Engineer: The target is an Rrf2 family transcriptional regulator from Saprospirales, possibly just one domain of it: MFSKSCKYAIRAVLYLSIHSGEDKMIGVDVISDELDVPKHFLAKLLQQLSRARLISSMKGRSGGFFLSEKDLESNLLLVIEAIDGPGTFTDCVLGLKTCSDKNPCPYHFKITDFRSKFYAQLKEETVGEISTRIKEKNFKLKNIPL

The starting design is an antibody Fv: VH: QVQLQESGPGLVKPSETLSLTCTVSGGSISNSNLTWGWIRQPPGKGLEWIGSIDYKGRTLYNPSLKSRVTISVDTSKNQFSLKMNSMTAADTAVYYCARHLMVEEKDDINQFIPYFDYWGQGTLVTVSS VL: QSALTQPPSVSGAPGQRVAISCTGSSASIGPDNDVHWYQQLPRTAPKLLIYGNSKRASGVPDRFSGSQSGTSASLVITGLQPEDEADYFCQSFDFSLSGEVFGTGTKVTVL

Folding the sequences together gives this model.
């Protein structure tokens, strides 16, 4: 469903939601170490997220990446669309270019309902709310095979 | 000056494993702003990135080659290495190692520009019986 | 396909201008995917020419310039010299492949 880039982007955003703020910025080296992700790959993802205004950054010696209070009000749907594009929840699951309501693949109608519900859940829950749930439940963000 | 030198066999039999080493001199492989890459070029053809590794051993591979490639690093010898299994005639190429430098933009520490700034001279690997 | 697309060859007389295109996708060329250019003289390793779309590497003459717009990039050589006869490759990071990609390569011939 999600690309390798998108999965790491989500993990980076959630890591920052837990460990960063306007008074605690985190450098790419720290994020790379914590997520066990090659630094050059992570740096490209952080640049793209920053351009999309989904994370914040500060220049200078004390600088780095963080989530502002405004960033915490965003959602993972925006992260997914910034990395994988808007078609993630509308494209044919079999990759058929002609797949539509008028010309459905075998799974078109079965998948549309699930994707719509998942889309709604991703859109409604904020990054801040997910961060709180991660802390309360000790969910894992590390050692996901890619 | 930083120099990279490939070493290893120039001839590999079909189905065998290629093993190459890149020795870095004039600079340390243990630098958080550097990754180390392998790139190949079949005779008369273009460049293909194989994969890269950082000094902590974290790797990124070309998806088309990932199933048969392993890149490793030995910081104590200032070297990194390539193993490629199941070699075929299509794998005949010049193999380069290269330094992948990431610089920050002036006045913006969160703008990163990674590029291959130093290359080894390359080593021809022929796959033939 | 997954590579950046370049014309196979371009040619010009000494002193003329030639341009090399590099065409990608939204995943490979754009605001977050800088394009780099390498020159490969005959029987030598590639050498960095342009990085970050338009920045010249140390020692590169200012007759070489680069630019990027949309999902395409361009390398321009003005005042073409005989020693510019080489292969030229663009390169970027492709988010959809999560890896580095090179262009198909362009041979520049000086007539």
């Amino acid at each position: 469903m999600f690309s390798k880039s998108c999965k790491y982007a989500i993990r980076a955003v959630l890591y920052l939601s837990i460990h960063s703020g306007e008074d605690k910025m985190i450098g790419v080296d720290v994020i790379s170490d914590e997520l066990d992700v090659p630094k050059h790959f992570l740096a490209k993802l952080l640049q793209q997220l920053s351009r999309a205004r989904l994370i914040s950054s500060m220049k200078g010696r004390s600088g780095g990446f963080f989530l502002s209070e405004k960033d915490l009000e965003s959602n993972l749907l925006l992260v997914i669309e910034a990395i994988d594009g808007p078609g993630t929840f509308t494209d044919c699951v079999l990759g058929l270019k002609t797949c539509s309501d008028k010309n459905p693949c075998p799974y078109h109608f079965k998948i549309t309902d699930f994707r719509s519900k998942f889309y709604a859940q991703l859109k409604e829950e904020t990054v801040g709310e997910i961060s709180t749930r991660i802390k309360e439940k000790n969910f894992k963000l590390k050692n996901i095979p890619l | 000056q930083v120099q990279l030198q490939e070493s290893g066999p120039g001839l590999v039999k079909p189905s065998e494993t290629l093993s190459l080493t890149c020795t870095v001199s004039g600079g340390s492989i243990s630098n958080s702003n550097l990754t180390w890459g392998w790139i190949r070029q079949p005779p008369g053809k273009g460049l293909e990135w194989i994969g890269s590794i950082d000094y902590k051993g974290r790797t990124l591979y070309n998806p088309s080659l990932k199933s048969r490639v392993t890149i490793s690093v030995d910081t104590s010898k200032n070297q990194f290495s390539l193993k490629m299994n199941s070699m075929t005639a299509a794998d005949t190429a010049v193999y380069y190692c290269a330094r992948h430098l990431m610089v920050e933009e002036k006045d913006d520490i969160n703008q990163f520009i990674p590029y291959f700034d130093y290359w080894g001279q390359g080593t021809l690997v022929t796959v033939s019986s | 396909q997954s590579a950046l697309t370049q014309p196979p060859s371009v040619s010009g007389a000494p002193g003329q201008r030639v341009a090399i295109s590099c065409t990608g996708s939204s995943a490979s060329i754009g605001p977050d995917n800088d394009v780099h250019w390498y020159q490969q003289l005959p029987r030598t390793a590639p050498k960095l020419l342009i990085y970050g779309n338009s920045k010249r590497a140390s020692g590169v003459p200012d007759r070489f310039s680069g630019s990027q717009s949309g999902t395409s990039a361009s390398l321009v050589i003005t005042g073409l010299q005989p020693e510019d006869e080489a292969d030229y490759f663009c390169q970027s990071f492709d988010f959809s492949l999560s890896g580095e990609v090179f262009g198909t390569g362009t041979k520049v011939t000086v007539l």

How does it sit on the target?

Analyst: All the structures and binding outcomes here come from prediction, not measurement. H: and L: mark the antibody's heavy and light chains, each numbered sequentially, and target residues have no prefix.

The antibody centres on the helical stretch from Lys39 to Arg51. CDR-H1 meets Lys39 and His40, while the long CDR-H3 runs past Ala43 and Gln47 out to Ser57 and Phe65. In CDR-H2, H:Lys56 and H:Arg58 form salt bridges with Asp33. The light chain lays L:Phe93 and L:Phe95 around Lys44 and pairs L:Asp32 with Arg51.

Engineer: What happens on swapping H:asparagine 110 to proline?

Analyst: Computed binding goes up sharply, and this variant becomes the current lead. The asparagine, in CDR-H3, lies against Ser57, Gly64 and Phe65 and hydrogen-bonds to the Met58 backbone. Proline keeps only Ser57 and Phe65. Nearby, H:Ile109 settles onto Ser50 and Arg51 and H:Asp108 leaves Lys59, while H:Thr35 gains a hydrogen bond to His40. Proline restricts the backbone, so it may hold the loop in a shape that is worth more than the lost bond.

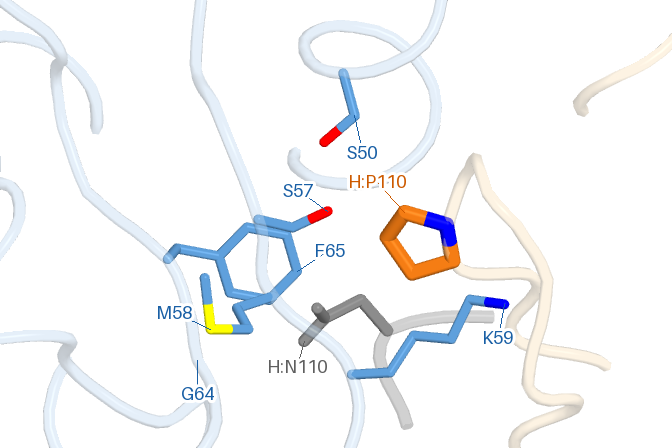
H:asparagine 110 to proline, with the old side chain gray, the new one orange, and target residues including Ser57, Met58 and Phe65 blue. In every panel, a dashed line is a polar contact in that particular model; a bond that most other predictions lack is treated as absent in the text.

Engineer: What about H:arginine 58 to leucine, in CDR-H2?

Analyst: That is a far poorer predicted binder, so arginine stays. Besides its salt bridge to Asp33, it hydrogen-bonds to the side chain and backbone of Ser32 and lies along Asp36, Val37 and Pro38. The leucine variant cannot be placed reliably, so its contacts are unknown. A shorter, uncharged side chain presumably cannot satisfy this polar, acidic patch.

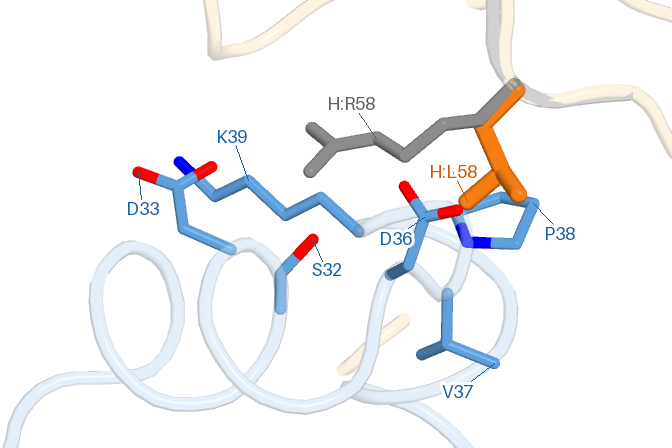
H:arginine 58 to leucine, overlaid on the earlier design's pose, with Ser32, Asp33, Asp36 and Pro38.

Engineer: How does H:proline 114 to isoleucine fare together with L:proline 31 to alanine?

Analyst: The pair is predicted to be advantageous, and both swaps join the current lead. In CDR-H3, H:Pro114 rests on Lys44, whereas isoleucine reaches His40 as well. In CDR-L1, L:Pro31 leans on Arg51 and bonds to it through the backbone, while alanine only grazes Gln48 and Arg51.

The backbone hydrogen bond from L:Asp32 moves from Lys44 to Arg51, and L:Phe95 gains packing against Ser5. H:Gln111 loses its bond to Gln47, and H:Phe112 its backbone bond to Lys44. Fuller packing along the helix may explain the gain, but neither swap can be credited alone.

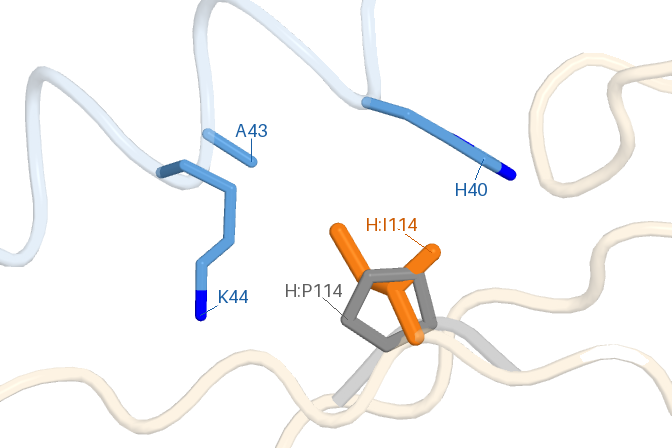
H:proline 114 to isoleucine, with His40, Ala43 and Lys44.

Engineer: And H:threonine 35 to serine, in CDR-H1?

Analyst: It is predicted to be tolerated, with no clear gain, so the current lead stands. Both side chains sit against His40, suggesting that threonine's methyl group is dispensable. H:Asp54 picks up a hydrogen bond to the Lys39 backbone without evident benefit.

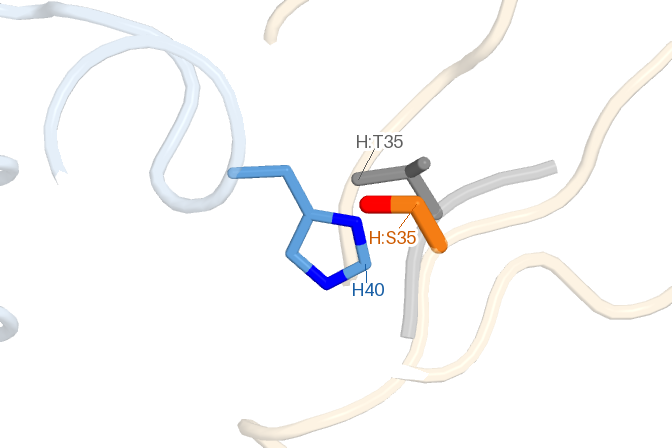
H:threonine 35 to serine, beside His40.

Engineer: What does H:histidine 100 to glutamine do?

Analyst: Computed binding stays about level, and the swap is not kept. This histidine, near the base of CDR-H3, presses against the target's His40. Glutamine only brushes it, and H:Met102 comes away from Ala43. Neither contact seems decisive.

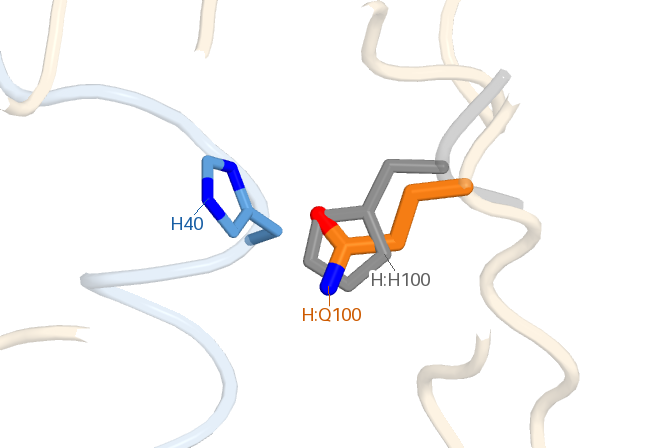
H:histidine 100 to glutamine, beside His40.

Engineer: Suppose we combine H:leucine 34 to asparagine with L:phenylalanine 93 to isoleucine?

Analyst: Computed binding goes down, and both are dropped. H:Leu34, in CDR-H1, has only a glancing contact with His40, and asparagine makes no consistent contact with the target. In CDR-L3, L:Phe93 covers Phe41 and Lys44, but isoleucine reaches only Lys44.

Elsewhere, H:Tyr55 and H:Arg58 gain polar contacts with Asp29. The hydrogen bonds from H:Asn33 to Lys39 and from H:Arg58 to the Ser32 side chain disappear, as does the packing of H:Met102 on Ala43. The cost could come from uncovering Phe41 or from removing a leucine that supports its own loop.

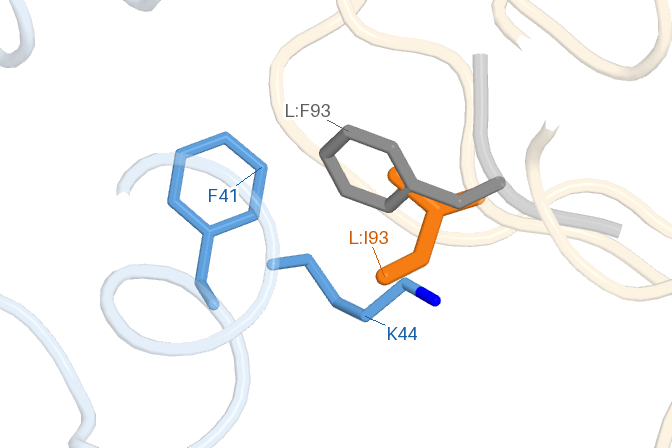
L:phenylalanine 93 to isoleucine, with Phe41 and Lys44.

Engineer: How about H:asparagine 33 to aspartate?

Analyst: This variant is neither a better nor a poorer predicted binder, so asparagine remains. In CDR-H1, the hydrogen bond to Lys39 becomes a salt bridge, and the backbone bond to His40 survives. The added attraction may be offset by the cost of drawing a charged group out of water.

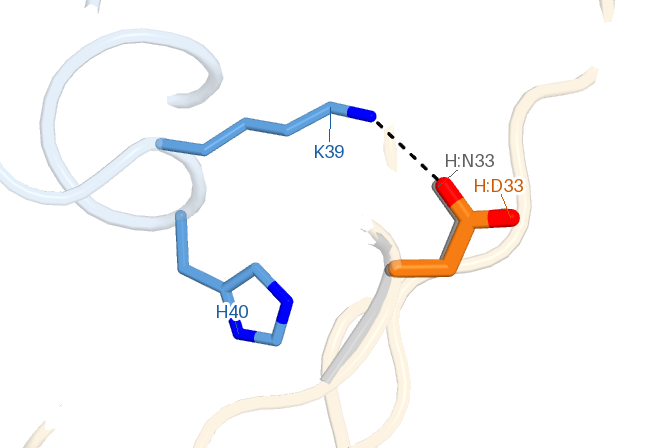
H:asparagine 33 to aspartate, with Lys39 and His40.

Engineer: And H:asparagine 33 to aspartate alongside H:glutamine 111 to histidine?

Analyst: Together they are predicted to be tolerated, but the current lead is unchanged. Aspartate again pairs with Lys39, this time without the backbone bond to His40. In CDR-H3, glutamine hydrogen-bonds to Arg51, whereas histidine merely skims Gln47 and Arg51. These changes could each be minor, or they could cancel.

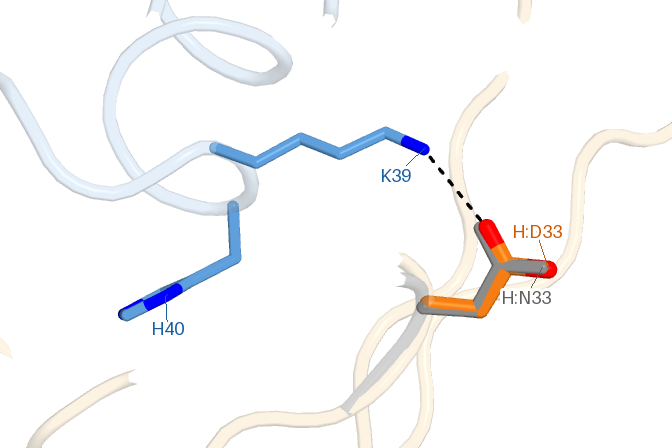
H:asparagine 33 to aspartate in the paired variant, with Lys39 and His40.

Engineer: What if H:threonine 35 to serine comes with H:histidine 100 to glutamine?

Analyst: Computed binding hardly moves, and neither is carried forward. Both new residues lie against His40, as the old ones do, and serine adds a hydrogen bond to it. H:Asp54 also bonds to the Lys39 backbone, and H:Tyr55 to Asp29. Such bonds may do little more than replace those made with water.

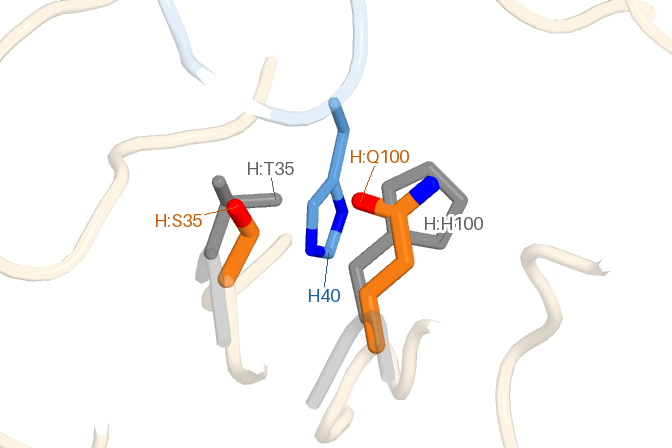
H:threonine 35 to serine and H:histidine 100 to glutamine, around His40.

Engineer: What does H:glutamine 111 to histidine do by itself?

Analyst: It is predicted to be neutral, so glutamine stays. The hydrogen bond to Arg51 again gives way to faint contact with Gln47 and Arg51. With no other swap to compensate, this suggests the bond contributes little.

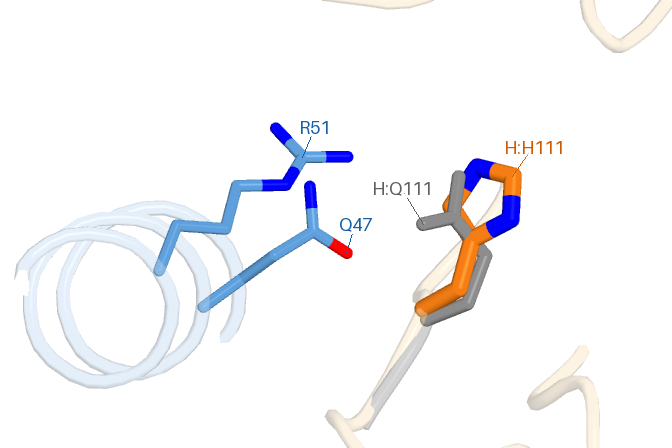
H:glutamine 111 to histidine, with Gln47 and Arg51.

Engineer: How about pairing H:asparagine 33 to aspartate with H:threonine 35 to serine?

Analyst: Predicted binding is much the same, and the current lead holds. Aspartate turns the Lys39 hydrogen bond into a salt bridge, both positions keep their His40 contacts, and H:Asp54 bonds to the Lys39 backbone. Each swap behaves as it does alone, with no sign of cooperation.

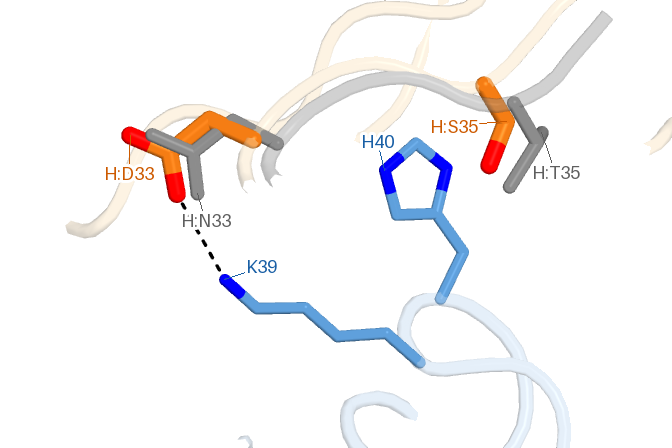
H:asparagine 33 to aspartate and H:threonine 35 to serine, with Lys39 and His40.

Engineer: And H:histidine 100 to glutamate?

Analyst: The swap is predicted to be tolerated, though it is not adopted. Glutamate preserves the packing against His40 and adds a hydrogen bond to it. Since histidine, glutamine and glutamate fare alike, this position appears to accept varied polar side chains.

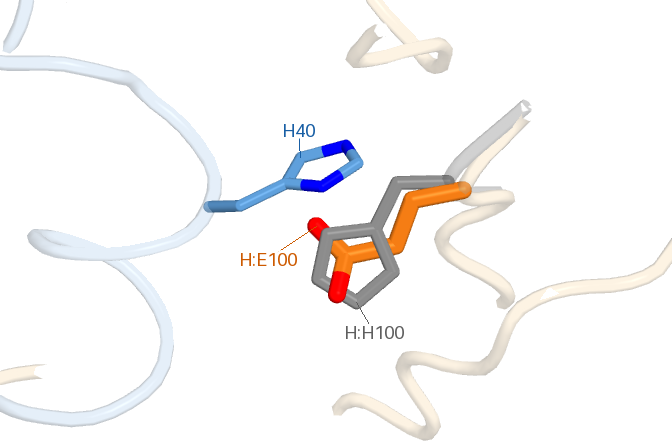
H:histidine 100 to glutamate, beside His40.

Engineer: What comes of H:aspartate 107 to glutamine?

Analyst: Computed binding is essentially unchanged, and aspartate stays. At this CDR-H3 position either residue scarcely reaches Lys59, so the negative charge probably does little for the interface.

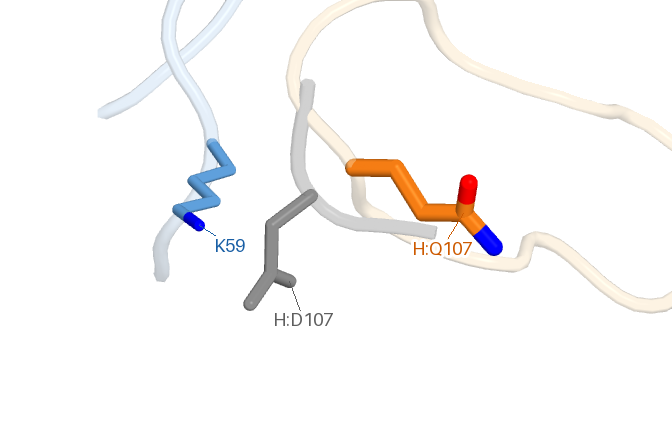
H:aspartate 107 to glutamine, near Lys59.

Engineer: What about H:leucine 34 to isoleucine?

Analyst: It gives a comparable predicted binder, and the current lead keeps leucine. Both residues only graze His40. Changing the branching of a hydrophobic side chain seems to matter little with so marginal a contact.

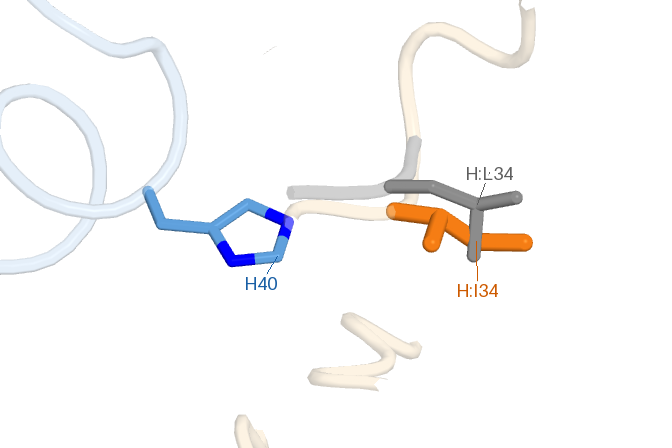
H:leucine 34 to isoleucine, near His40.

Engineer: How does H:asparagine 33 to methionine fare with L:phenylalanine 93 to methionine?

Analyst: That combination is predicted to be damaging and is set aside. H:Met33 loses asparagine's hydrogen bonds to Lys39 and His40, leaving a light touch on Lys39. L:Met93 still covers Phe41 and Lys44, though without an aromatic ring.

H:Asp54 gains contacts with Pro38 and the Lys39 backbone, and H:Tyr55 with Asp29, but H:Arg58 loses its bond to the Ser32 side chain and H:Phe112 leaves Val28. The missing polar group, the missing ring or both could be responsible.

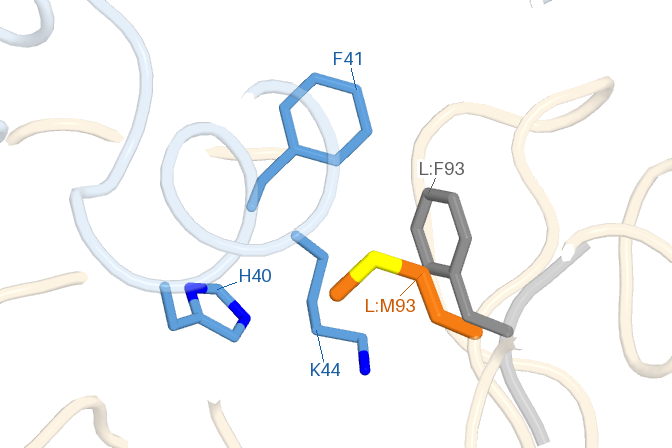
L:phenylalanine 93 to methionine, with His40, Phe41 and Lys44.

Engineer: And H:leucine 60 to phenylalanine, in CDR-H2?

Analyst: Computed binding goes down, so leucine stays. It rests on Phe41, and phenylalanine extends that contact to Pro38, while H:Asn33 loses its backbone bond to His40. The contacts do not fully explain the drop, though the larger ring may nudge the heavy chain out of position.

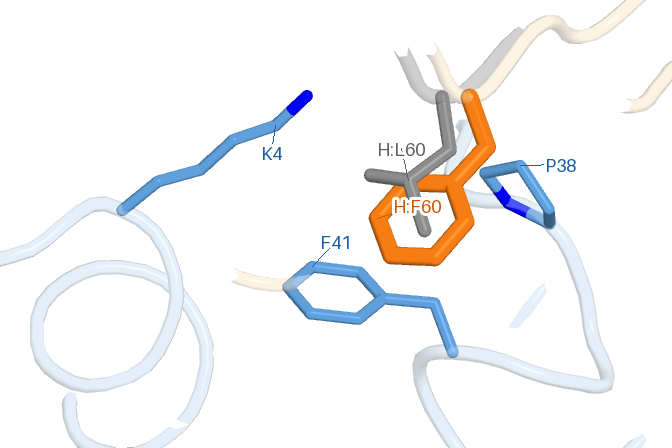
H:leucine 60 to phenylalanine, with Lys4, Pro38 and Phe41.

Engineer: Which design comes out best overall?

Analyst: The one carrying H:asparagine 110 to proline, H:proline 114 to isoleucine and L:proline 31 to alanine. It is a far better predicted binder than the start, and its interface is modelled with confidence.

Its sequence is: VH: QVQLQESGPGLVKPSETLSLTCTVSGGSISNSNLTWGWIRQPPGKGLEWIGSIDYKGRTLYNPSLKSRVTISVDTSKNQFSLKMNSMTAADTAVYYCARHLMVEEKDDIPQFIIYFDYWGQGTLVTVSS VL: QSALTQPPSVSGAPGQRVAISCTGSSASIGADNDVHWYQQLPRTAPKLLIYGNSKRASGVPDRFSGSQSGTSASLVITGLQPEDEADYFCQSFDFSLSGEVFGTGTKVTVL

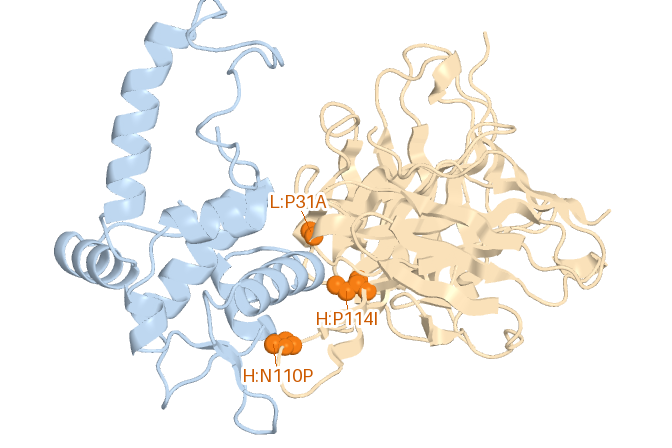
The whole final complex, with the target pale blue, the binder pale orange and the side chains that differ from the start as orange spheres.

Engineer: So what does this target want from a binder?

Analyst: The predictions favor hydrophobic cover over the helix from Lys39 to Arg51, with complementary charges on either side. H:Met102, H:Phe112, H:Ile114, H:Leu60, L:Phe93 and L:Phe95 supply the cover. H:Arg58 and H:Lys56 face Asp33, and L:Asp32 faces Arg51. Several of these roles rest on modelled contacts alone.

The clearest preferences are for arginine at H:58 and proline at H:110, against Ser57 and Phe65. Isoleucine at H:114 and alanine at L:31 are favored as a pair. Around Lys39 and His40, positions H:33, H:35 and H:100 accept the polar alternatives tried, but extra hydrogen bonds or a salt bridge there bring no clear predicted gain.

The predictions argue against leucine at H:58 and the bulk of phenylalanine at H:60. They also favor keeping the ring at L:93, a polar residue at H:33 and a hydrophobic one at H:34, although the evidence against losing those comes only from paired swaps.